An arginine near the end of a helix was the most distinctive residue of the site studied here, on a TfoX/Sxy family protein from Paracoccaceae. The same helix displayed alanines and leucines, with aspartates at its other end. The binder was a nanobody of 113 residues. Every structure described here was computed, and every conclusion about binding is a prediction rather than a measurement.

Target sequence: MAHDEGVAELLRERLEGERFREQRMFGGLALMVEGHMVAGVLGESALFRPGRDRMEEALALPGVTPMTMGARTMGGFVAASPEALGDDATLDRLLALSLACIRALPPKA

Starting nanobody: EVQLVESGGGVVQPGGSLRLSCVASRITVSTKMMAWYRQTPGNQRDWLATITRTGFTIYADSVKGRFTVSRDNAKNTVYLQMNSLRPEDTALYYCRDEFAGYWGQGTLVTVSS

Backbone model:
């Protein structure tokens, strides 16, 4: 499987009631709110989008690291380990940071 | 049916303070990600502040340091304390259950000299 369905179900449950769309990606799954990715699933890990202004806040959480694609660090994105996802407080903060980021962006179609 | 009822809006002079309340029914606010938004005529609703299930708070830059979100779980109520109010804070203020997408009716805040 390109992504862990248990992690995907966890994220779906946390976003229940929010109007979101799932988008398949190479190697993973993206969860889109108002045309912006709020979270994603890669293997057993999830990714979140605190944005460049809130990276320090996100990276201070245990099990949270900068998101990389090959040699590039993707600015404004973080990866959360299975340990981080198992902690309700950490998951809760990551989702809040992602929503705060996308709420500051113009909606896309 | 879930209901969110905002109150506490009114007319206040610049530099003043107001405390808004959002009383919820048919949901338990302590188990939800709750947020405050505001809307001026002709514009989209702007996000202001969020309080998470575990009590983490986060604010839009425009209100950070002036506004404080909190909740009273015994009263099933979310608050927005607004200090150092400015004319540009004039808007209709809404609370929201972020993930379920429920909105209140709004409470009007007018800041005028």
């Amino acid at each position: 499987m390109a992504h862990d369905e248990g992690v995907a179900e966890l994220l779906r449950e946390r976003l229940e009631g929010e109007r979101f769309r799932e988008q398949r990606m190479f190697g993973g799954l993206a969860l889109m709110v108002e045309g912006h990715m709020v979270a994603g699933v890669l293997g057993e890990s999830a990714l979140f989008r605190p944005g460049r202004d809130r990276m320090e806040e996100a990276l201070a959480l245990p099990g949270v690291t900068p998101m990389t694609m090959g040699a590039r660090t993707m600015g404004g994105f973080v990866a959360a380990s299975p340990e981080a996802l198992g902690d309700d407080a950490t998951l809760d903060r990551l989702l809040a940071l992602s929503l705060a980021c996308i709420r500051a962006l113009p909606p896309k179609a | 049916e879930v209901q969110l009822v905002e109150s506490g809006g009114g007319v206040v002079q610049p530099g003043g303070s107001l405390r808004l309340s959002c009383v919820a029914s048919r949901i338990t606010v302590s188990t939800k990600m709750m947020a405050w938004y505001r809307q001026t005529p002709g514009n989209q609703r702007d996000w202001l502040a969020t309080i998470t299930r575990t009590g983490f708070t986060i604010y839009a830059d425009s209100v950070k340091g002036r506004f404080t979100v909190s909740r009273d779980n015994a009263k099933n109520t979310v608050y927005l304390q607004m200090n150092s109010l400015r004319p540009e804070d004039t808007a209709l203020y809404y609370c929201r259950d972020e993930f379920a997408g429920y909105w209140g009716q709004g409470t009007l805040v007018t800041v005028s000299s």

Residues were numbered sequentially along each chain, without an antibody numbering scheme. In the starting model, the nanobody's CDR2 lay along the target helix, its CDR3 reached the target's Arg14 to Glu18, and both CDR3 and the framework met the distinctive arginine, Arg103. At each step a script made one or more swaps in the best design so far, called the template, and the variant was compared with it.

## Step 1: positions 53, 54 and 96

Arg53 to Tyr and Thr54 to Ser in CDR2 were combined with Arg96 to Lys in CDR3. Arg53 had formed a salt bridge with the target's Asp92 while lying near its Arg14. Thr54 had touched the target's Ala89, and Arg96 had sat close to its like-charged Arg103.

With these swaps, the binder ended up with weaker predicted binding, and the template was kept. The variant could not be placed reliably on the target. Losing the salt bridge was a plausible cause, though no swap was tested alone.

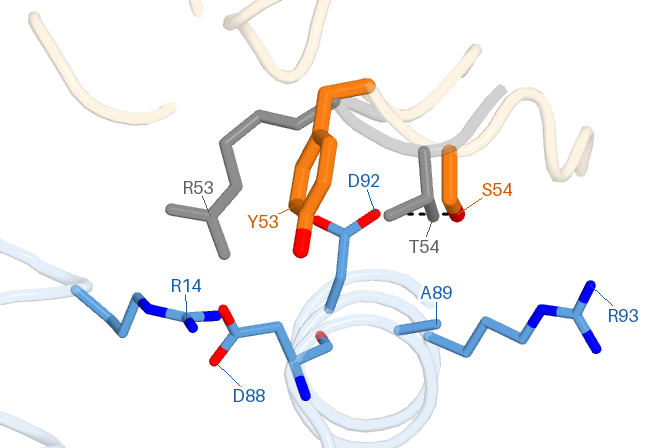
Arg53 to Tyr and Thr54 to Ser near the target's Asp88, Ala89 and Asp92, with old side chains in gray, new ones in orange and target residues in blue. Dashes in these pictures mark polar contacts in a single prediction; the text goes by what most predictions agree on, which may be fewer bonds.

## Step 2: positions 52, 59 and 96

The swaps were Thr52 to Trp, Tyr59 to Ala and Arg96 to Ser. In CDR2, Thr52 had rested against the target's Asp92, and Tyr59 had made a backbone hydrogen bond to its Arg54. Arg96 had neighboured the target's Arg103.

Predicted affinity fell sharply, so the template stood. No dependable binding geometry emerged. Tryptophan may have been too large for a position so close to the helix.

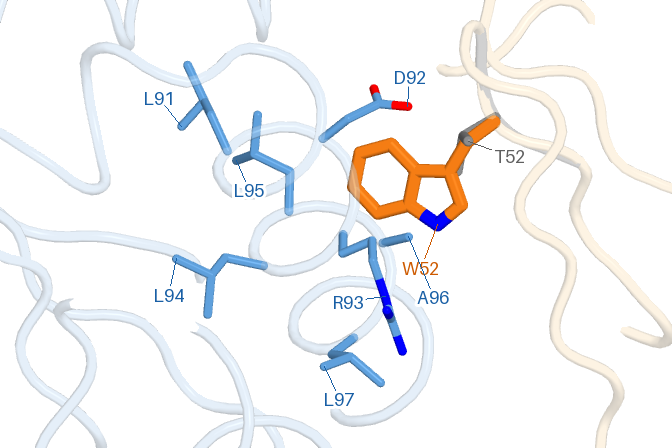
Thr52 to Trp, laid onto the template's pose, near the target's Asp92, Leu95 and Ala96.

## Step 3: positions 56 and 98

Phe56 to Trp in CDR2 accompanied Glu98 to Tyr in CDR3. Phe56 had lain against the target's Glu57, Arg93 and Ala96, while Glu98 had formed a salt bridge with its Arg103.

In this variant, the modelled interaction was strongly disfavoured, and neither swap was retained. Its position on the target was uncertain. Tyrosine could not supply the negative charge that had paired with Arg103, and the larger ring at 56 may have added crowding.

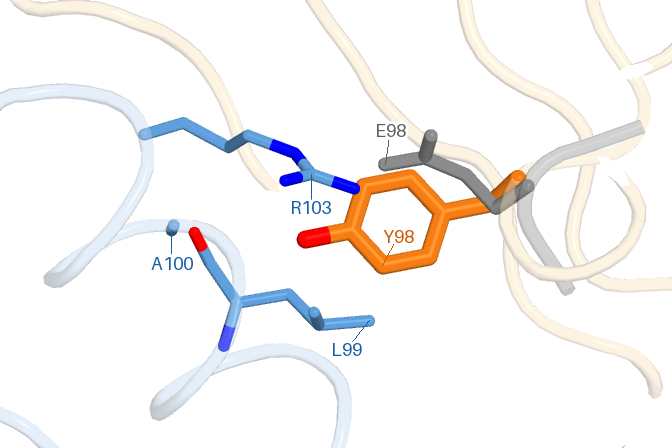
Glu98 to Tyr, laid onto the template's pose, beside the target's Leu99, Ala100 and Arg103.

## Step 4: positions 56 and 96

Phe56 to Tyr added a hydroxyl to the ring touching the target's Glu57, Arg93 and Ala96. Arg96 to Phe removed a positive charge near the target's Arg103.

As for this pair, the binder was predicted to bind worse, and the template remained. The prediction settled on no trustworthy arrangement. Relieving charge repulsion should in principle have helped, so the hydroxyl or the new ring at 96 presumably carried a greater cost.

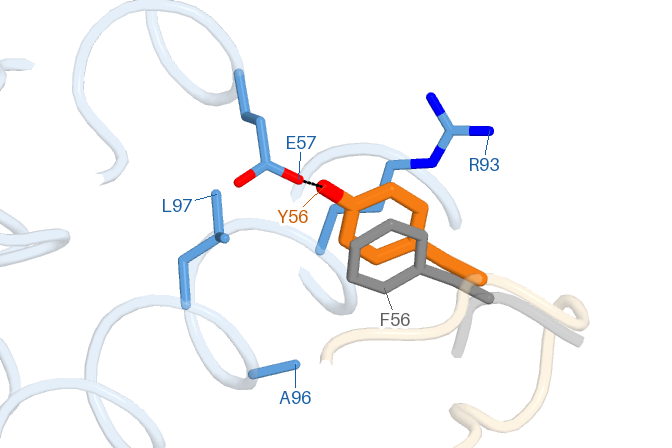
Phe56 to Tyr among the target's Glu57, Arg93, Ala96 and Leu97.

## Step 5: positions 58 and 59

Ile58 to Asn and Tyr59 to Ile altered adjacent CDR2 residues. Ile58 had nestled against the target's Arg54, Leu97 and Ala100, and Tyr59 had made its backbone hydrogen bond to that same arginine.

The computed affinity dropped steeply, and both swaps were discarded. The new contacts could not be established. A polar amide probably suited the largely hydrophobic surface beneath position 58 poorly.

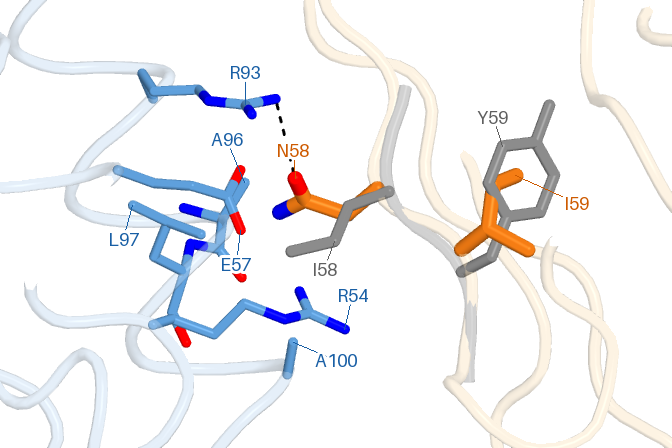
Ile58 to Asn and Tyr59 to Ile near the target's Arg54, Leu97 and Ala100.

## Step 6: position 59

Tyr59 to Asp was made alone, at the residue that had formed a backbone hydrogen bond with the target's Arg54.

Under this swap, the predicted interaction was essentially unaffected, and the template kept its tyrosine. Asp59 only grazed Arg54, forming no salt bridge. Neither the ring nor the hydrogen bond therefore seemed essential, which pointed suspicion in steps 2 and 5 towards the other swaps.

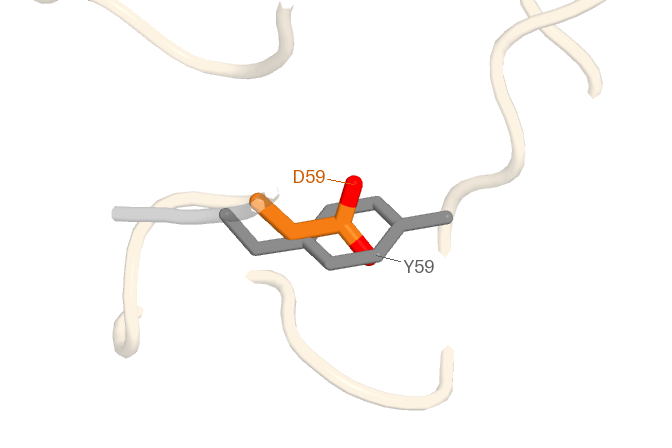
Tyr59 to Asp, with no target residue close enough to be drawn.

## Step 7: position 99

Phe99 to Ile changed a CDR3 residue that had touched the target's Arg14, Leu15, Leu95 and Leu99 and made a backbone-to-backbone hydrogen bond with its Glu18.

With isoleucine, the binder ended up binding better in the prediction, and this variant became the template. Ile99 kept the hydrogen bond and lay against the target's Leu15, Gly17 and Glu18, giving up the ring's other contacts. The binder's Met33, in CDR1, now reached the target's Leu95. A smaller hydrophobic side chain may have let the two surfaces settle together more comfortably.

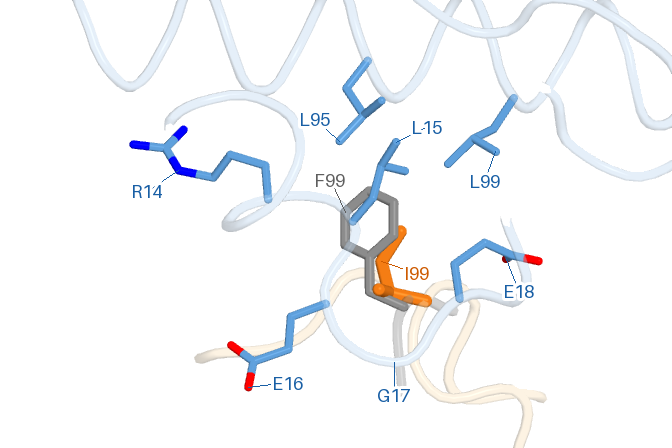
Phe99 to Ile beside the target's Arg14 to Glu18, Leu95 and Leu99.

## Step 8: position 100

Ala100 to Gly removed a methyl group from a CDR3 residue that had only brushed the target's Gly17.

The expected affinity held steady, and the swap was not adopted. Gly100 made the same glancing contact, suggesting that the methyl group had contributed little.

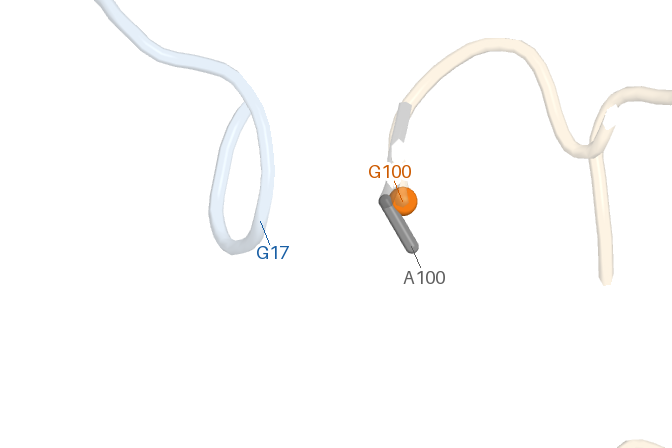
Ala100 to Gly next to the target's Gly17.

## Step 9: positions 33, 56 and 58

This step combined Met33 to Asn, Phe56 to Leu and Ile58 to Leu. In the template, Met33 had covered the target's Leu95, Ala96 and Leu99. Phe56 had touched its Arg93 and Leu97, and Ile58 its Arg54, Ala96 and Leu97.

Binding was predicted to be heavily disfavoured, leaving the template unchanged. No credible complex was obtained. All the swaps disturbed the hydrophobic cover over the helix, through added polarity at 33 and altered shape at 56 and 58, and their effects could not be separated.

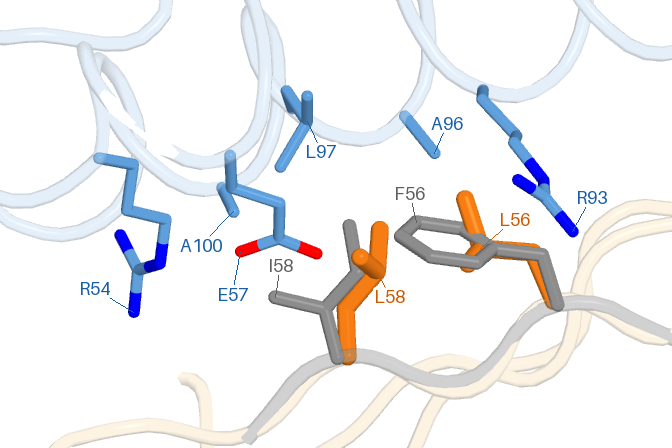
Ile58 to Leu and Phe56 to Leu, laid onto the template's pose, near the target's Arg54, Arg93, Ala96 and Leu97.

## Step 10: positions 58, 96 and 99

The swaps were Ile58 to Pro, Arg96 to Pro and Ile99 to Tyr. Ile58 had contacted the target's Arg54, Ala96 and Leu97, Arg96 had lain near its Arg103, and Ile99 had met its Leu15, Gly17 and Glu18.

As for this combination, predicted binding ended up far worse, and it was set aside. The nanobody adopted a different pose. Tyr99 lay against the target's Met25, Met37, Met69 and Phe77 and hydrogen-bonded to its Arg49, while Pro58 touched its Ala2 and Pro96 had no consistent partner. Prolines constrain the backbone and may have distorted the original binding surface.

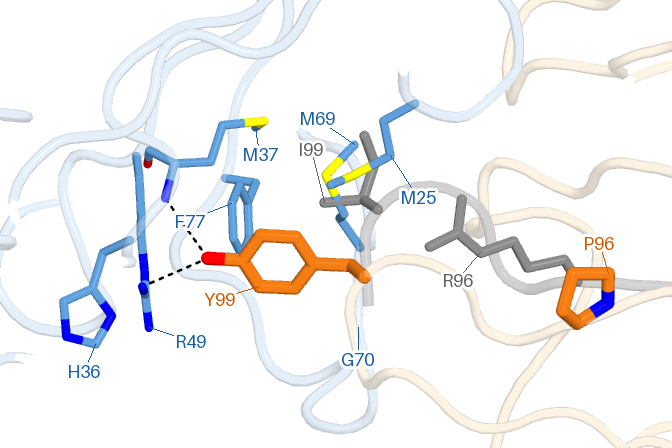
Ile99 to Tyr and Arg96 to Pro in superimposed models, with the target's Met25, Met37, Arg49, Met69 and Phe77.

## Step 11: positions 52, 56 and 99

Thr52 to Asn, Phe56 to His and Ile99 to Asn were introduced together. Thr52 had hydrogen-bonded to the target's Asp92, Phe56 had rested on its Arg93 and Leu97, and Ile99 had adjoined its Leu15, Gly17 and Glu18.

Modelled affinity declined greatly, and the template was retained. The variant's placement was unreliable. Polar groups at 56 and 99 probably weakened hydrophobic contact in separate parts of the site.

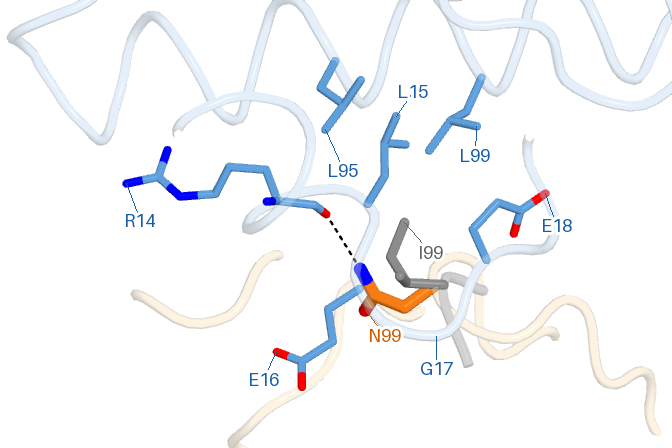
Ile99 to Asn near the target's Leu15, Gly17, Glu18 and Leu99.

## Step 12: positions 58, 59 and 98

Ile58 to Pro and Tyr59 to Asp joined Glu98 to Arg. Ile58 had touched the target's Arg54, Ala96 and Leu97, Tyr59 had hydrogen-bonded to its Arg54, and Glu98 had paired with its Arg103.

Under these swaps, the computed interaction was much less favourable, and none was kept. The binding mode remained unresolved. Asp59 had been tolerated alone, so the likelier causes were the proline and the charge reversal facing Arg103.

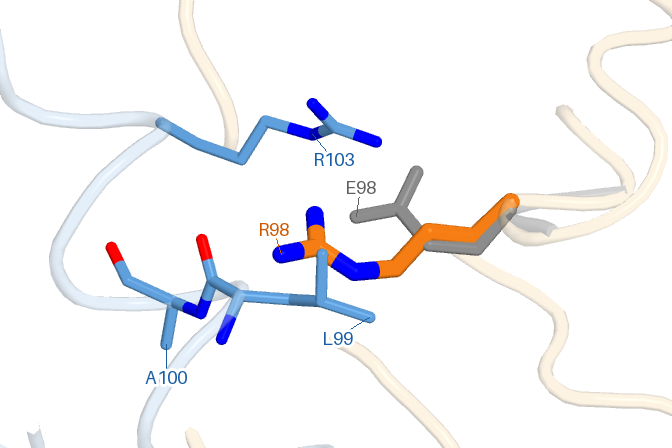
Glu98 to Arg, laid onto the template's pose, beside the target's Leu99, Ala100 and Arg103.

## Step 13: positions 58, 99 and 101

This step made Ile58 to Asn, Ile99 to Phe and, in CDR3, Gly101 to Met. Ile58 had sat against the target's Arg54, Ala96 and Leu97, and Ile99 against its Leu15, Gly17 and Glu18. Gly101 had made no lasting contact.

The binder ended up with much poorer predicted binding, and the template stayed. No well-defined complex was found. Phenylalanine reversed the swap from step 7, and asparagine again put a polar group over the helix, both plausible costs. The methionine's share was unknown.

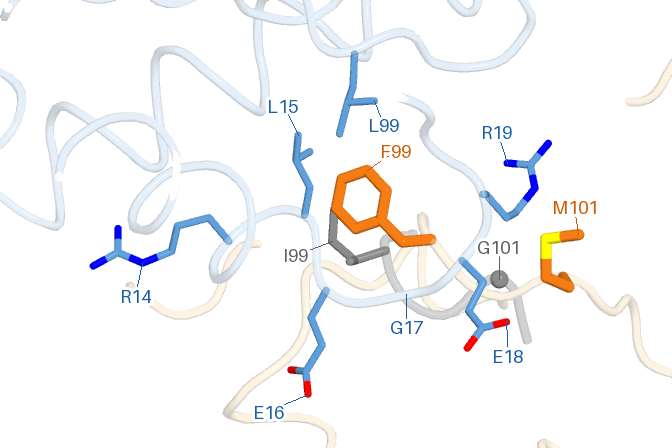
Ile99 to Phe and Gly101 to Met beside the target's Arg14 to Arg19 and Leu99.

## Step 14: positions 52 and 96

Thr52 to Asp replaced a hydrogen-bond partner of the target's Asp92, and Arg96 to Ser removed the charge near its Arg103.

Predicted affinity fell a long way, and the pair was dropped. The model gave no firm position for the nanobody. Asp52 would have faced another carboxylate, making repulsion a likely contributor, although Ser96 had also appeared in the unfavourable variant of step 2.

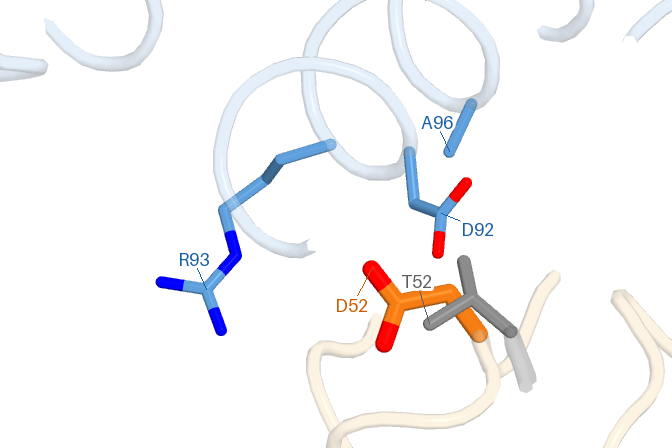
Thr52 to Asp near the target's Asp92, Arg93 and Ala96.

## Step 15: positions 53 and 58

Arg53 to Gln was paired with Ile58 to Tyr. In this template, Arg53 had lain near the target's Arg14, formed salt bridges with its Asp88 and Asp92, and made a backbone hydrogen bond to Asp92. Ile58 had touched the target's Arg54, Ala96 and Leu97.

In this variant, the interaction was expected to be strongly disfavoured, so the template was unchanged. Its contacts could not be assigned with confidence. Glutamine lacked the charge to match the aspartates, and tyrosine may have been too bulky at 58.

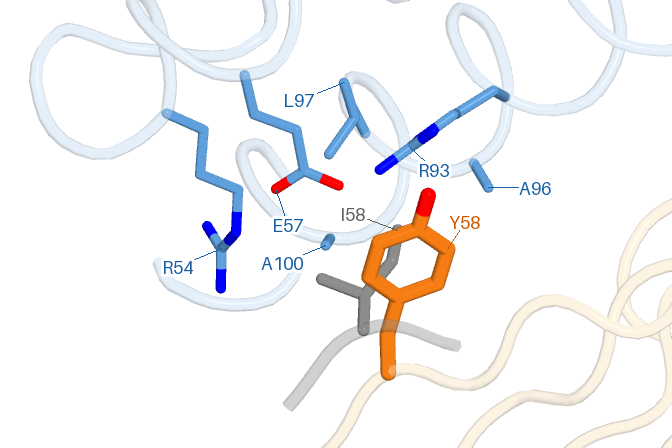
Ile58 to Tyr near the target's Arg54, Ala96, Leu97 and Ala100.

## Step 16: positions 52 and 96

Thr52 to Ser was combined with Arg96 to Lys. Thr52 had both pressed against and hydrogen-bonded to the target's Asp92, and Arg96 had been close to its Arg103.

As for these swaps, the binder was predicted to bind far better, and the variant became the template. Ser52 kept the hydrogen bond, and Lys96 still lay near Arg103. The binder's Glu98 gained closer contact and a backbone hydrogen bond with that arginine, and Ile99 reached the target's Leu99, while Thr54 left its Ala89.

The slimmer side chains may have allowed a closer fit, consistent with the poorer predictions for variants carrying Trp, Asn or Asp at 52. Neither swap could take sole credit, and Lys96 had also been present in the weaker variant of step 1.

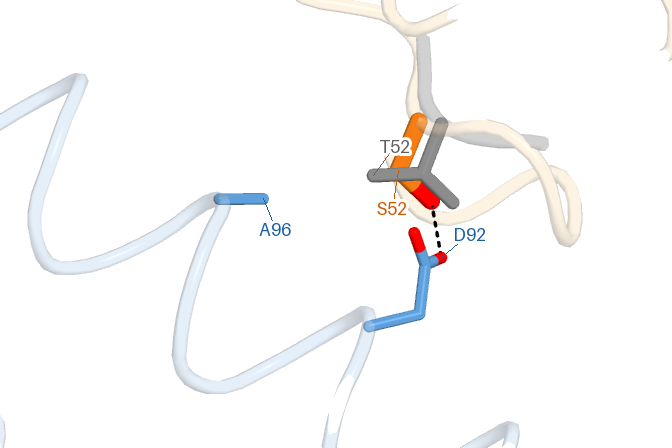
Thr52 to Ser beside the target's Asp92 and Ala96.

## Step 17: positions 50, 58 and 98

Thr50 to Leu and Ile58 to Val in CDR2 accompanied Glu98 to Asp. Thr50 had made no persistent contact. Ile58 had touched the target's Arg54, Ala96, Leu97 and Ala100, and Glu98 had held its Arg103 through close contact, a salt bridge and a backbone hydrogen bond.

Predicted affinity rose, and all three swaps were carried forward. Leu50 now covered the target's Ala96 and Ala100, Val58 kept the old contacts except Leu97, and Asp98 preserved both the salt bridge and the hydrogen bond. Leucine plausibly filled vacant space above the alanines, while valine, unlike the earlier replacements at 58, retained isoleucine's branching next to the backbone. The individual contributions were not isolated.

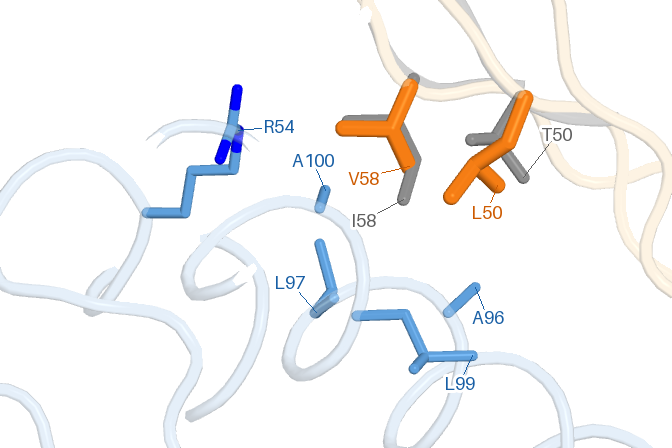
Ile58 to Val and Thr50 to Leu near the target's Arg54, Ala96, Leu97 and Ala100.

## What the predictions favoured

The design from step 17 was the best overall, with a confidently modelled interface and far better predicted binding than the start. It carried Thr50 to Leu, Thr52 to Ser, Ile58 to Val, Arg96 to Lys, Glu98 to Asp and Phe99 to Ile.

Final nanobody: EVQLVESGGGVVQPGGSLRLSCVASRITVSTKMMAWYRQTPGNQRDWLALISRTGFTVYADSVKGRFTVSRDNAKNTVYLQMNSLRPEDTALYYCKDDIAGYWGQGTLVTVSS

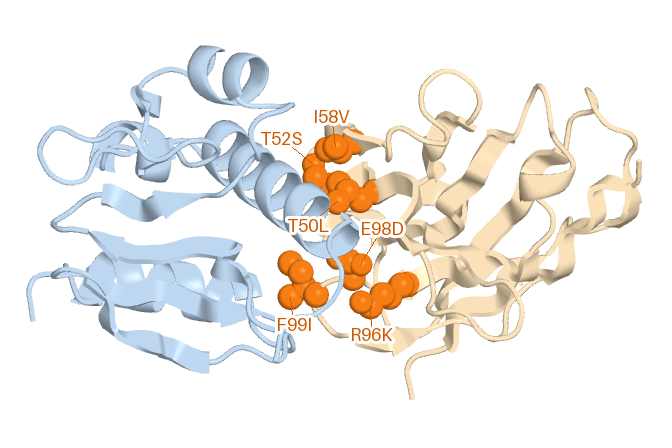
The whole final complex, with the target in pale blue, the binder in pale orange and side chains that differ from the start as orange spheres.

The predictions favoured a close hydrophobic cover over the target's helix from Leu95 to Ala100, supplied by the binder's Met33, Trp47, Leu50, Phe56 and Val58. At binder position 99, isoleucine was preferred to phenylalanine, touching the target's Leu15 and Leu99 while its backbone bonded to Glu18.

Complementary polar groups flanked this cover. The target's Arg103 was best met by an acidic residue at binder position 98, with lysine tolerated nearby at 96. At the helix's other end, the binder's Arg53 paired with the target's Asp88, and the small hydroxyl-bearing Ser52 and Thr54 hydrogen-bonded to its Asp92. The swaps tested alone at binder positions 59 and 100 mattered little.

Although the evidence came from combined swaps, the predictions argued against bulk or negative charge at binder position 52, loss of the charge at 53 or 98, and replacement of Phe56. They also disfavoured polar side chains at 33, 58 or 99, and proline at 58 or 96.